# A nanobody against hypoxanthine phosphoribosyltransferase, substitution by substitution

The starting design was a 112-residue nanobody modelled against hypoxanthine phosphoribosyltransferase from *Jiulongibacter sediminis*.

Target sequence: MITIKDKKFVSLIPKDVLESRIEILAQQLNKEFKGKNPLLIGILNGSFMFLSELSKHLDFQCEISFVKVKSYENMHSSGLVTELIGLTENIENRDVIIVEDIVDTGLTLNRILPDFDKKKPNSIKIVTMLFKESAFKGNYRPDFKAFVIDDVFVAGYGLDYNGYGRNLNQIVKVSD

Starting nanobody: EVQLVESGGGLVQAGGSLRLSCVASGITLGSRFLAWYRQPPGNERDWVATIDDDAIQYADSVKGRFTVSRDNAKNTLYLQMNSLEPEDTATYYCWDLLSNIWGQGTLVTVSS

The predicted pose of the binder on its target:
């Protein structure tokens, strides 16, 4: 039992299982991207811990960068200026790997990946730590995933509840 | 209703071998992420091994001695345990991540 703010959580994916599977996922990437010098792009904030652990096991030359798309949905309706951490690298003709903490509905990727496609990369692949397959209704299905989970609320390993819990070394789910 | 039932436990001498089975109903094991855990007497559950479509992973304490396999025709997950040691004495559980369902466990006792 772990308490995050006003809610109680129980372990879903313990540290050892989580990190063992991430190593296997990295070996799949090693096989796929050997010699291709890809650019890994983590989607902040949640992907930081997964990308960090994943990258320890990559054995190919690569670049690592991050983007943050905080108020992307609000740009159409409010006219408010929102802060974005944009991509500074030129991705034209590059192999790009998007690194997500979780893909649930897939709607976030629907909003950002068309802009990446317009920059004419050689390829875009999606790697996620968690995939809620039953909830997915997006246009961009993950190419690689560490775990398929049920449609439950989770936190830890970069994922938060109301800003907290990102630094837990495991995945936890909300308790009844 | 999802149900996992372990069997094959028992008493075995150190250095011996045992094969555990976990039969599933209400789900098809297929490509699911599955695990073996064990709970030594008076202790917490410890991870033993995982299996999915891509790979099988083992805890360091069992690597080289235990082998996980899956028979989809029988909807059954196996744990082959060789070179058993008294420290392997525990109740062994199978677990399915997607349903978050545990079996009731099967007791393995390794005598010296």
């Amino acid at each position: 039992m772990i308490t995050i703010k006003d809610k109680k959580f129980v372990s879903l994916i313990p540290k050892d299982v989580l990190e063992s599977r991430i190593e296997i996922l990295a070996q799949q990437l090693n096989k796929e991207f050997k010699g291709k010098n890809p650019l890994l792009i983590g989607i902040l904030n949640g992907s930081f811990m997964f990308l960090s652990e994943l990258s320890k096991h990559l054995d190919f030359q690569c670049e690592i960068s991050f983007v943050k798309v905080k108020s992307y949905e609000n740009m159409h309706s409010s006219g408010l200026v929102t802060e974005l951490i944009g991509l500074t690298e030129n991705i034209e003709n590059r192999d790009v790997i998007i690194v997500e903490d979780i893909v649930d509905t897939g709607l976030t990727l629907n909003r950002i990946l068309p802009d990446f496609d317009k920059k004419k990369p050689n390829s875009i692949k999606i790697v996620t730590m968690l995939f809620k397959e039953s909830a997915f209704k997006g246009n961009y299905r993950p190419d690689f995933k560490a775990f398929v989970i049920d449609d439950v609320f989770v936190a830890g390993y970069g994922l938060d509840y109301n800003g907290y819990g990102r630094n837990l070394n495991q995945i936890v789910k909300v308790s009844d | 209703e999802v149900q996992l039932v372990e069997s094959g436990g028992g008493l075995v001498q150190a250095g011996g071998s045992l094969r555990l089975s976990c039969v599933a109903s209400g789900i098809t094991l297929g490509s699911r992420f599955l695990a073996w855990y064990r709970q030594p007497p008076g202790n917490e559950r410890d991870w033993v091994a995982t299996i999915d479509d891509d790979a099988i992973q083992y805890a360091d304490s069992v690597k080289g001695r235990f082998t996980v396999s899956r028979d989809n025709a029988k909807n059954t997950l196996y744990l082959q345990m060789n070179s058993l040691e008294p420290e392997d004495t525990a109740t062994y559980y199978c677990w399915d991540l997607l349903s978050n369902i545990w079996g009731q466990g099967t007791l393995v006792t390794v005598s010296s």

Every structure here was predicted, and every verdict on binding was computed from those models rather than measured. Numbering runs sequentially along each chain, without an antibody scheme.

The nanobody sat across a target helix and the neighboring strand and loop. Its Phe33 (CDR1), Trp47 (framework) and Thr50 (CDR2) gathered around the helix's Val17. Also in CDR2, Asp52 and Asp54 formed salt bridges with target Arg21, while Ala55 and Gln57 lay against target Ile24. In CDR3, Leu97 met a hydrophobic patch of target Leu12, Ile13, Phe147 and Ile149, and Leu98 rested along the target loop from Val148 to Asp150.

## Asp52→Glu, Leu97→Tyr and Leu98→Gln

This variant was predicted to bind much more weakly than the starting design. It lengthened the acid facing target Arg21 and put polar groups where both CDR3 leucines had met mostly hydrophobic surface. No reliable binding mode emerged, so the new contacts were unknown.

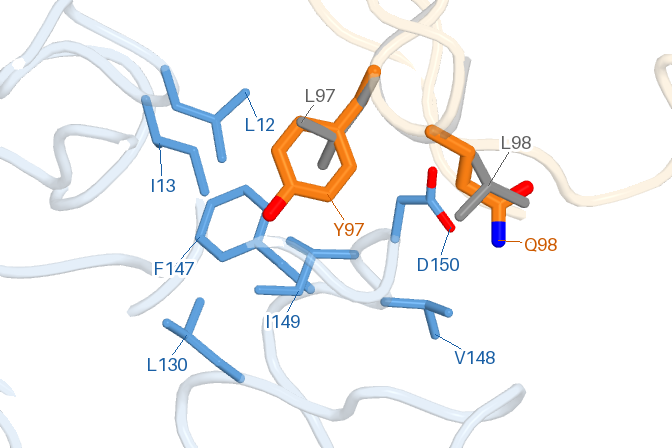
Leu97→Tyr and Leu98→Gln laid onto the earlier pose near target Leu12, Phe147 and Ile149, with old side chains gray, new ones orange and target residues blue. Here and below, any dashes link polar atoms that lie close in one sampled model; the text counts only contacts that most of the models share.

## Asp54→Asn, Leu98→Trp and Asn100→Ser

The calculation strongly disfavored these substitutions and could not place the nanobody with confidence. Asn54 removed a charge that had paired with target Arg21, Trp98 added considerable bulk, and Ser100 shortened a CDR3 residue that had grazed target Leu12 and Lys173. Their effects could not be separated.

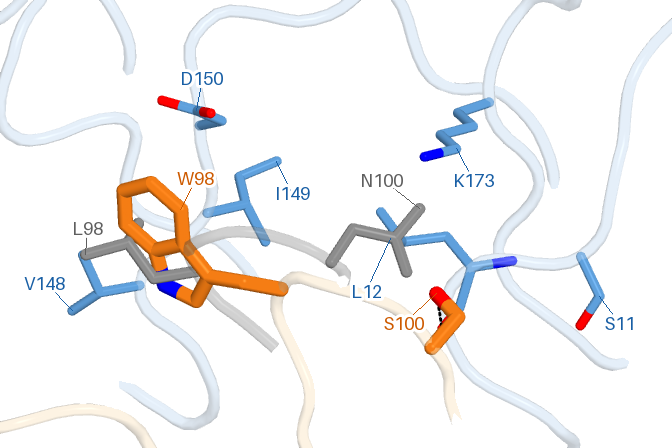
Leu98→Trp and Asn100→Ser near target Leu12, Val148, Asp150 and Lys173.

## Leu98→Phe

Phenylalanine alone was predicted to weaken binding sharply, leaving the docking uncertain. Since it is also hydrophobic, the likely problem was shape: a rigid ring may not fit where leucine had lain along target Val148, Ile149 and Asp150.

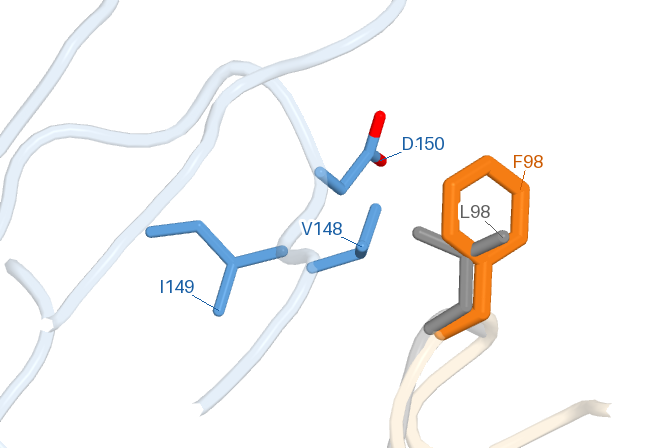
Leu98→Phe laid onto the earlier pose beside target Val148, Ile149 and Asp150.

## Asp54→Tyr and Gln57→Gly

With this CDR2 pair, the modelled interaction became much stronger, and the variant became the best design so far. Asp54 had bridged to target Arg21 and hydrogen-bonded to Gln28, whereas Tyr54 only brushed them. Gln57 had lain against target Ser20 and Ile24 and hydrogen-bonded to the Ser20 backbone, whereas Gly57 scarcely reached Ser20.

These lost contacts did not explain the gain. Glycine might have let the loop settle more comfortably, but neither substitution was tested alone.

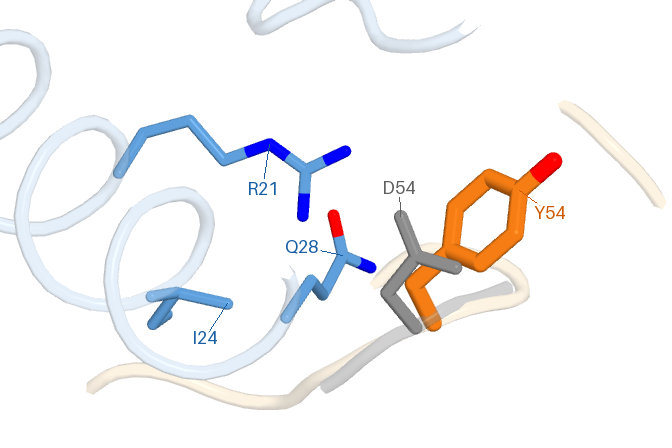
Asp54→Tyr beside target Arg21, Ile24 and Gln28.

## Thr50→Arg and Asp52→Ser

Made on the new design, these substitutions were predicted to weaken binding greatly, and no dependable pose was found. Ser52 could not keep the salt bridge to target Arg21, while Arg50 replaced a small neighbor of target Val17 with a long, positive side chain. Together they plausibly made CDR2 less welcoming to the target's arginine.

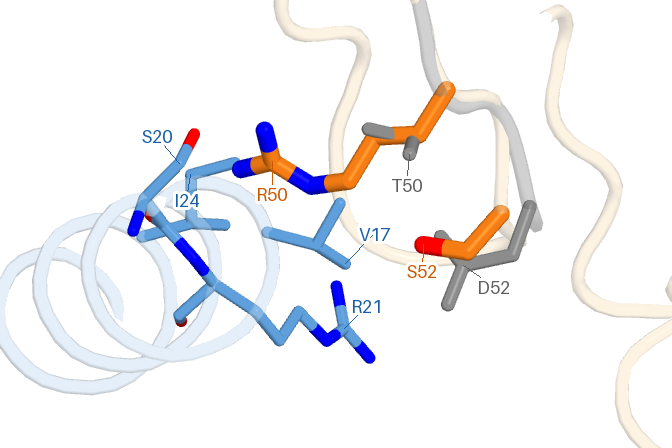
Thr50→Arg and Asp52→Ser laid onto the earlier pose near target Val17, Ser20 and Arg21.

## Leu98→Glu

Glutamate here was heavily disfavored by the calculation. Leucine had offered a nonpolar surface to the target loop, whereas the replacement put a negative charge close to target Asp150. Repulsion and lost packing were the likely costs.

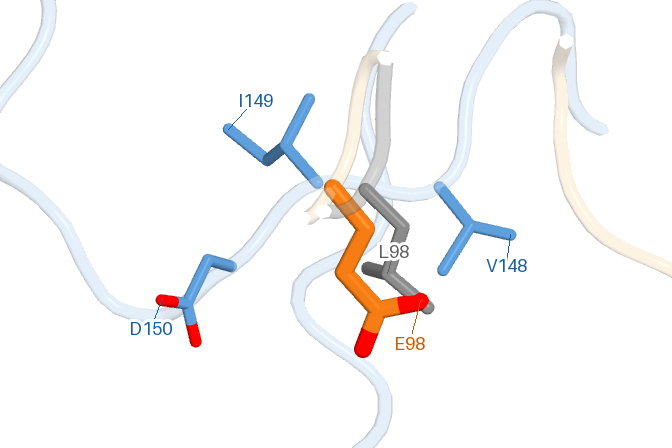
Leu98→Glu beside target Val148, Ile149 and Asp150.

## Gly57→Ala, Leu97→Ile and Asn100→Gly

The modelled interaction became far weaker with this trio, and its geometry was unresolved. Ala57 added a methyl group near target Ser20, Ile97 moved a branch point within the hydrophobic patch, and Gly100 removed a side chain that now rested on target Leu12. Any of them could have contributed.

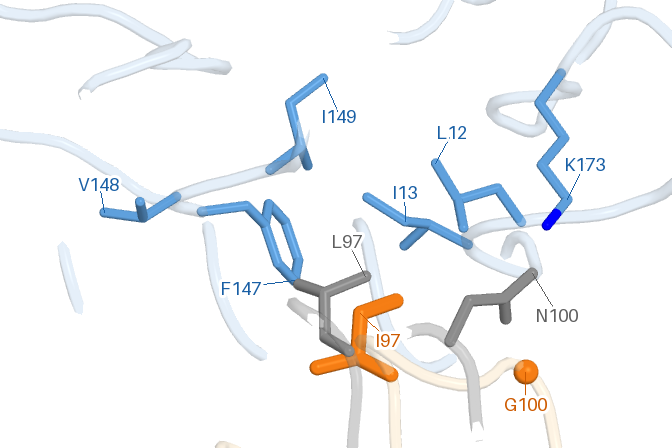
Leu97→Ile and Asn100→Gly near target Leu12, Ile13, Phe147 and Lys173.

## Thr50→Ser, Tyr54→Arg and Gly57→Arg

This variant was predicted to bind far more weakly, with no trustworthy placement. Serine lacked threonine's methyl group beside target Val17. The arginines replaced residues that had hardly met the target, and may have been repelled by its Arg21.

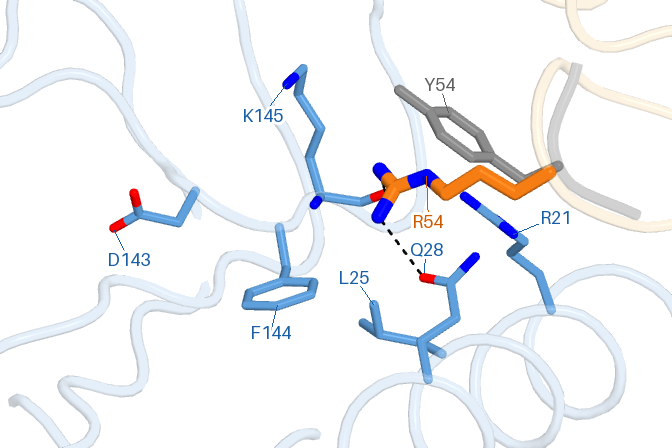
Tyr54→Arg near target Arg21, Gln28 and Lys145.

## Phe33→Asp and Leu97→Phe

A large loss of predicted binding followed these substitutions, and the complex could not be modelled confidently. Phe33 had contacted target Val17, Arg21 and Phe147, so aspartate put a charge into largely hydrophobic surroundings. Phe97 may also have crowded the patch that held leucine.

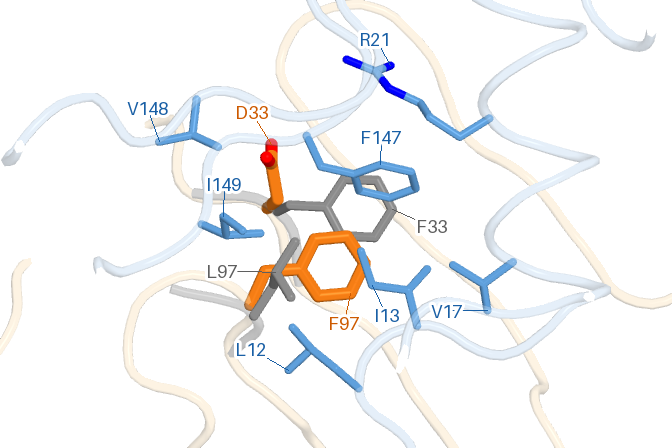
Leu97→Phe and Phe33→Asp laid onto the earlier pose near target Leu12, Val17, Arg21 and Phe147.

## Gly57→Asn and Leu97→Phe

The calculation strongly disfavored this pair and gave no convincing pose. Binder Phe33 was intact this time, adding to the suspicion that a ring fitted poorly at 97. However, losing the flexible glycine near target Ser20 could also have mattered.

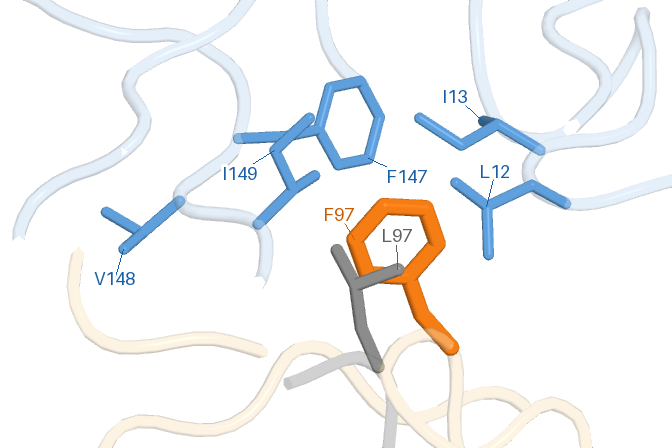
Leu97→Phe among target Leu12, Ile13, Phe147 and Ile149.

## Asn100→Asp

This substitution was predicted to strengthen binding and was carried into the best design so far. Aspartate kept asparagine's contact with target Leu12 and added a salt bridge to Lys173. Binder Trp95 also came to rest against Leu12. Because the exchanged side chains are nearly the same size, the added charge was the likeliest source of the gain.

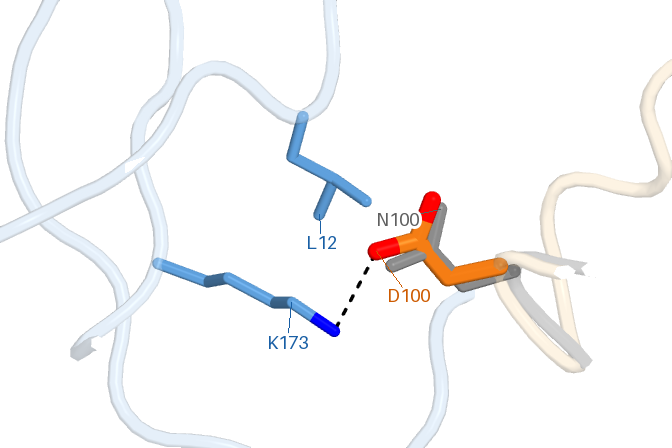
Asn100→Asp beside target Leu12 and Lys173.

## Phe33→Tyr and Leu97→Met

Against the design carrying Asp100, this variant was predicted to bind much more weakly, and its position was uncertain. Tyrosine added a hydroxyl to the ring near target Val17 and Phe147, while methionine brought a longer, unbranched chain to the hydrophobic patch. Even chemically conservative changes can upset a close fit.

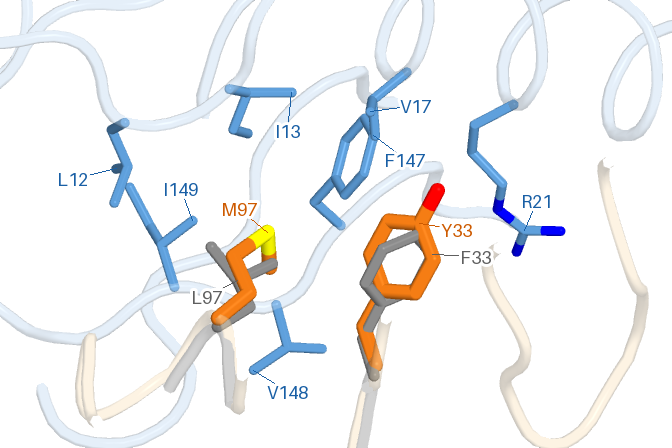
Leu97→Met and Phe33→Tyr near target Leu12, Val17, Phe147 and Ile149.

## Leu97→Ile

On its own, isoleucine made the modelled interaction far weaker, with no reliable docking. It matches leucine in size but branches closer to the backbone. The patch formed by target Leu12, Ile13, Phe147 and Ile149 therefore appeared to select for shape as well as hydrophobicity.

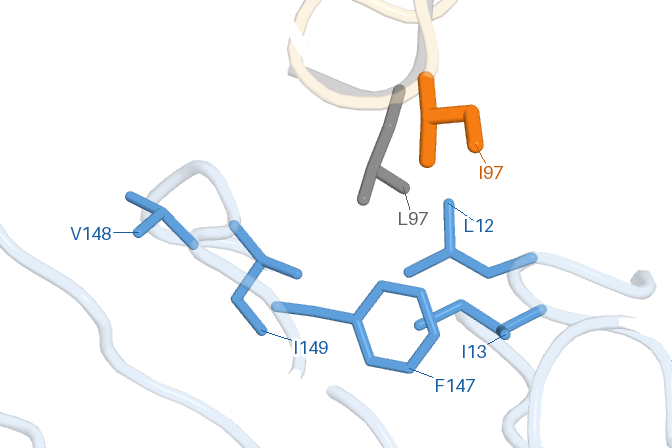
Leu97→Ile among target Leu12, Ile13, Phe147 and Ile149.

## Thr50→Tyr, Tyr54→Val and Leu98→Val

The calculation favored this combination, which became the best design so far. Thr50 had reached only target Val17. Tyr50 stretched along Val17, Ser20, Arg21 and Ile24, hydrogen-bonding to Ser20 and the Arg21 backbone. Val54 remained peripheral, and Val98 kept target Val148 and Asp150 but gave up Ile149.

Elsewhere, binder Asp53 gained a salt bridge to target Lys145, and Ala55 met Arg21. Binder Phe33 lost its contact with Arg21, as did Trp95 with Leu12. Tyr50 looked the likeliest contributor, though the substitutions came together.

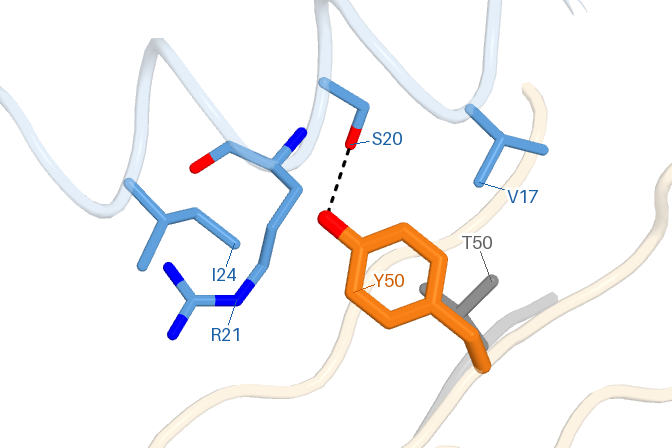
Thr50→Tyr along target Val17, Ser20, Arg21 and Ile24.

## Tyr50→Val

Replacing the new tyrosine was predicted to weaken binding substantially. Valine only skimmed target Val17 and could not make the hydrogen bonds. Binder Val54 gained contact with target Gln28, but binder Tyr37, Trp47 and Asp53 lost their respective contacts with Pro14, Asp16 and Lys145. In this design, Tyr50 seemed to steady the wider interface.

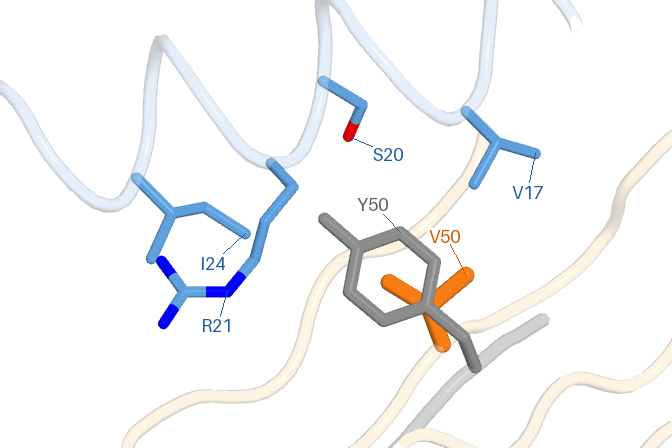
Tyr50→Val beside target Val17, Ser20, Arg21 and Ile24.

## Asp52→Gly and Gly57→Pro

These substitutions made the modelled interaction much weaker and left no credible pose. Gly52 removed the acid paired with target Arg21, and proline imposed a rigid backbone near target Ser20. Either could have unsettled CDR2.

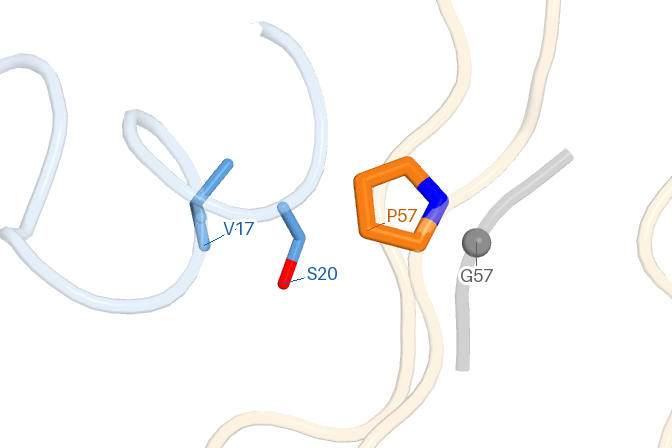
Gly57→Pro near target Val17 and Ser20.

## Phe33→Arg, Ile56→Leu and Leu97→Phe

This variant was strongly disfavored by the calculation, which did not settle on a binding mode. Arginine replaced the ring against target Val17 and Phe147, and Phe97 again displaced leucine. Ile56, in CDR2, had only grazed target Ile24, so its replacement was a less obvious suspect.

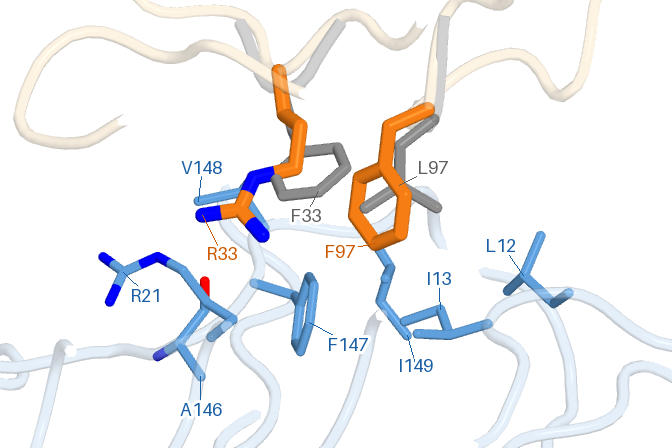
Leu97→Phe and Phe33→Arg laid onto the earlier pose near target Leu12, Arg21, Phe147 and Ile149.

## Tyr50→Glu, Asp52→Glu and Asp53→Gln

Predicted binding fell steeply with these substitutions, and the arrangement of the complex was uncertain. Glu50 removed the ring lying along the helix, Glu52 lengthened the partner of target Arg21, and Gln53 neutralized the partner of Lys145. Extra acid near the arginine apparently could not compensate.

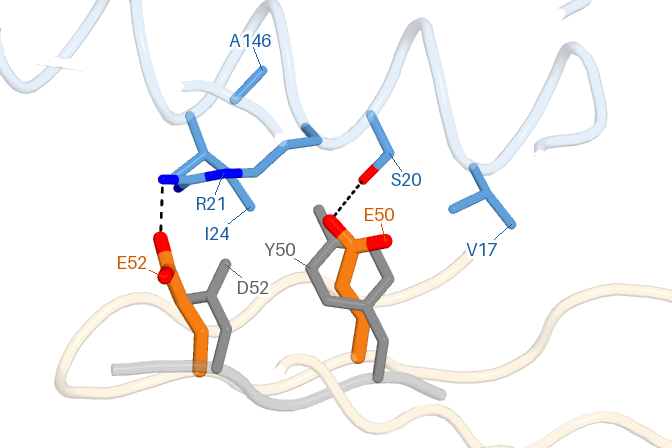
Tyr50→Glu and Asp52→Glu near target Val17, Ser20, Arg21 and Ile24.

## The final design

The best design overall carried Thr50→Tyr, Asp54→Val, Gln57→Gly, Leu98→Val and Asn100→Asp. It had a confidently modelled interface and was predicted to bind much more tightly than the start.

Final nanobody: EVQLVESGGGLVQAGGSLRLSCVASGITLGSRFLAWYRQPPGNERDWVAYIDDVAIGYADSVKGRFTVSRDNAKNTLYLQMNSLEPEDTATYYCWDLVSDIWGQGTLVTVSS

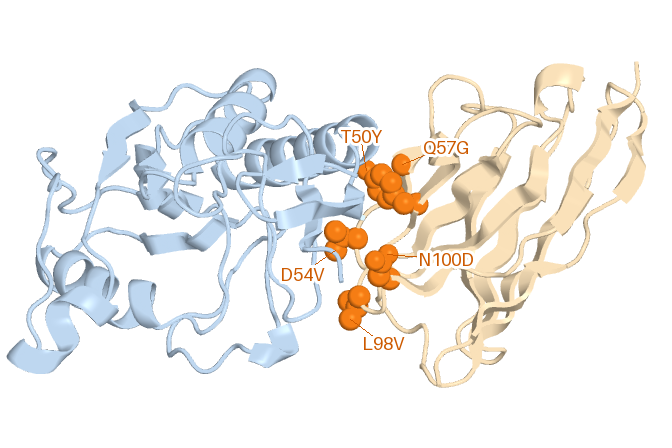
The whole final complex, with the target pale blue, the binder pale orange and side chains that differ from the start as orange spheres.

## What this target wants from a binder

The predictions favored leucine at binder position 97, against target Leu12, Ile13, Phe147 and Ile149, and tyrosine at 50, combining packing and hydrogen bonds along the helix. Binder Phe33, Tyr37, Trp47 and Ala55 completed the packing. Position 98 accommodated the aliphatic leucine or valine.

Around this core, the favored design placed aspartates at 52, 53 and 100, facing target Arg21, Lys145 and Lys173. Only Asp100 was tested in isolation. Position 54 did not need its salt bridge, and glycine suited 57, although these changes arrived together.

The calculations argued against reshaping Leu97, shrinking Tyr50, or placing a ring or an acid at 98. More tentatively, since the evidence came from combined substitutions, they disfavored replacing Phe33, Asp52 or Gly57, or adding positive charge near target Arg21.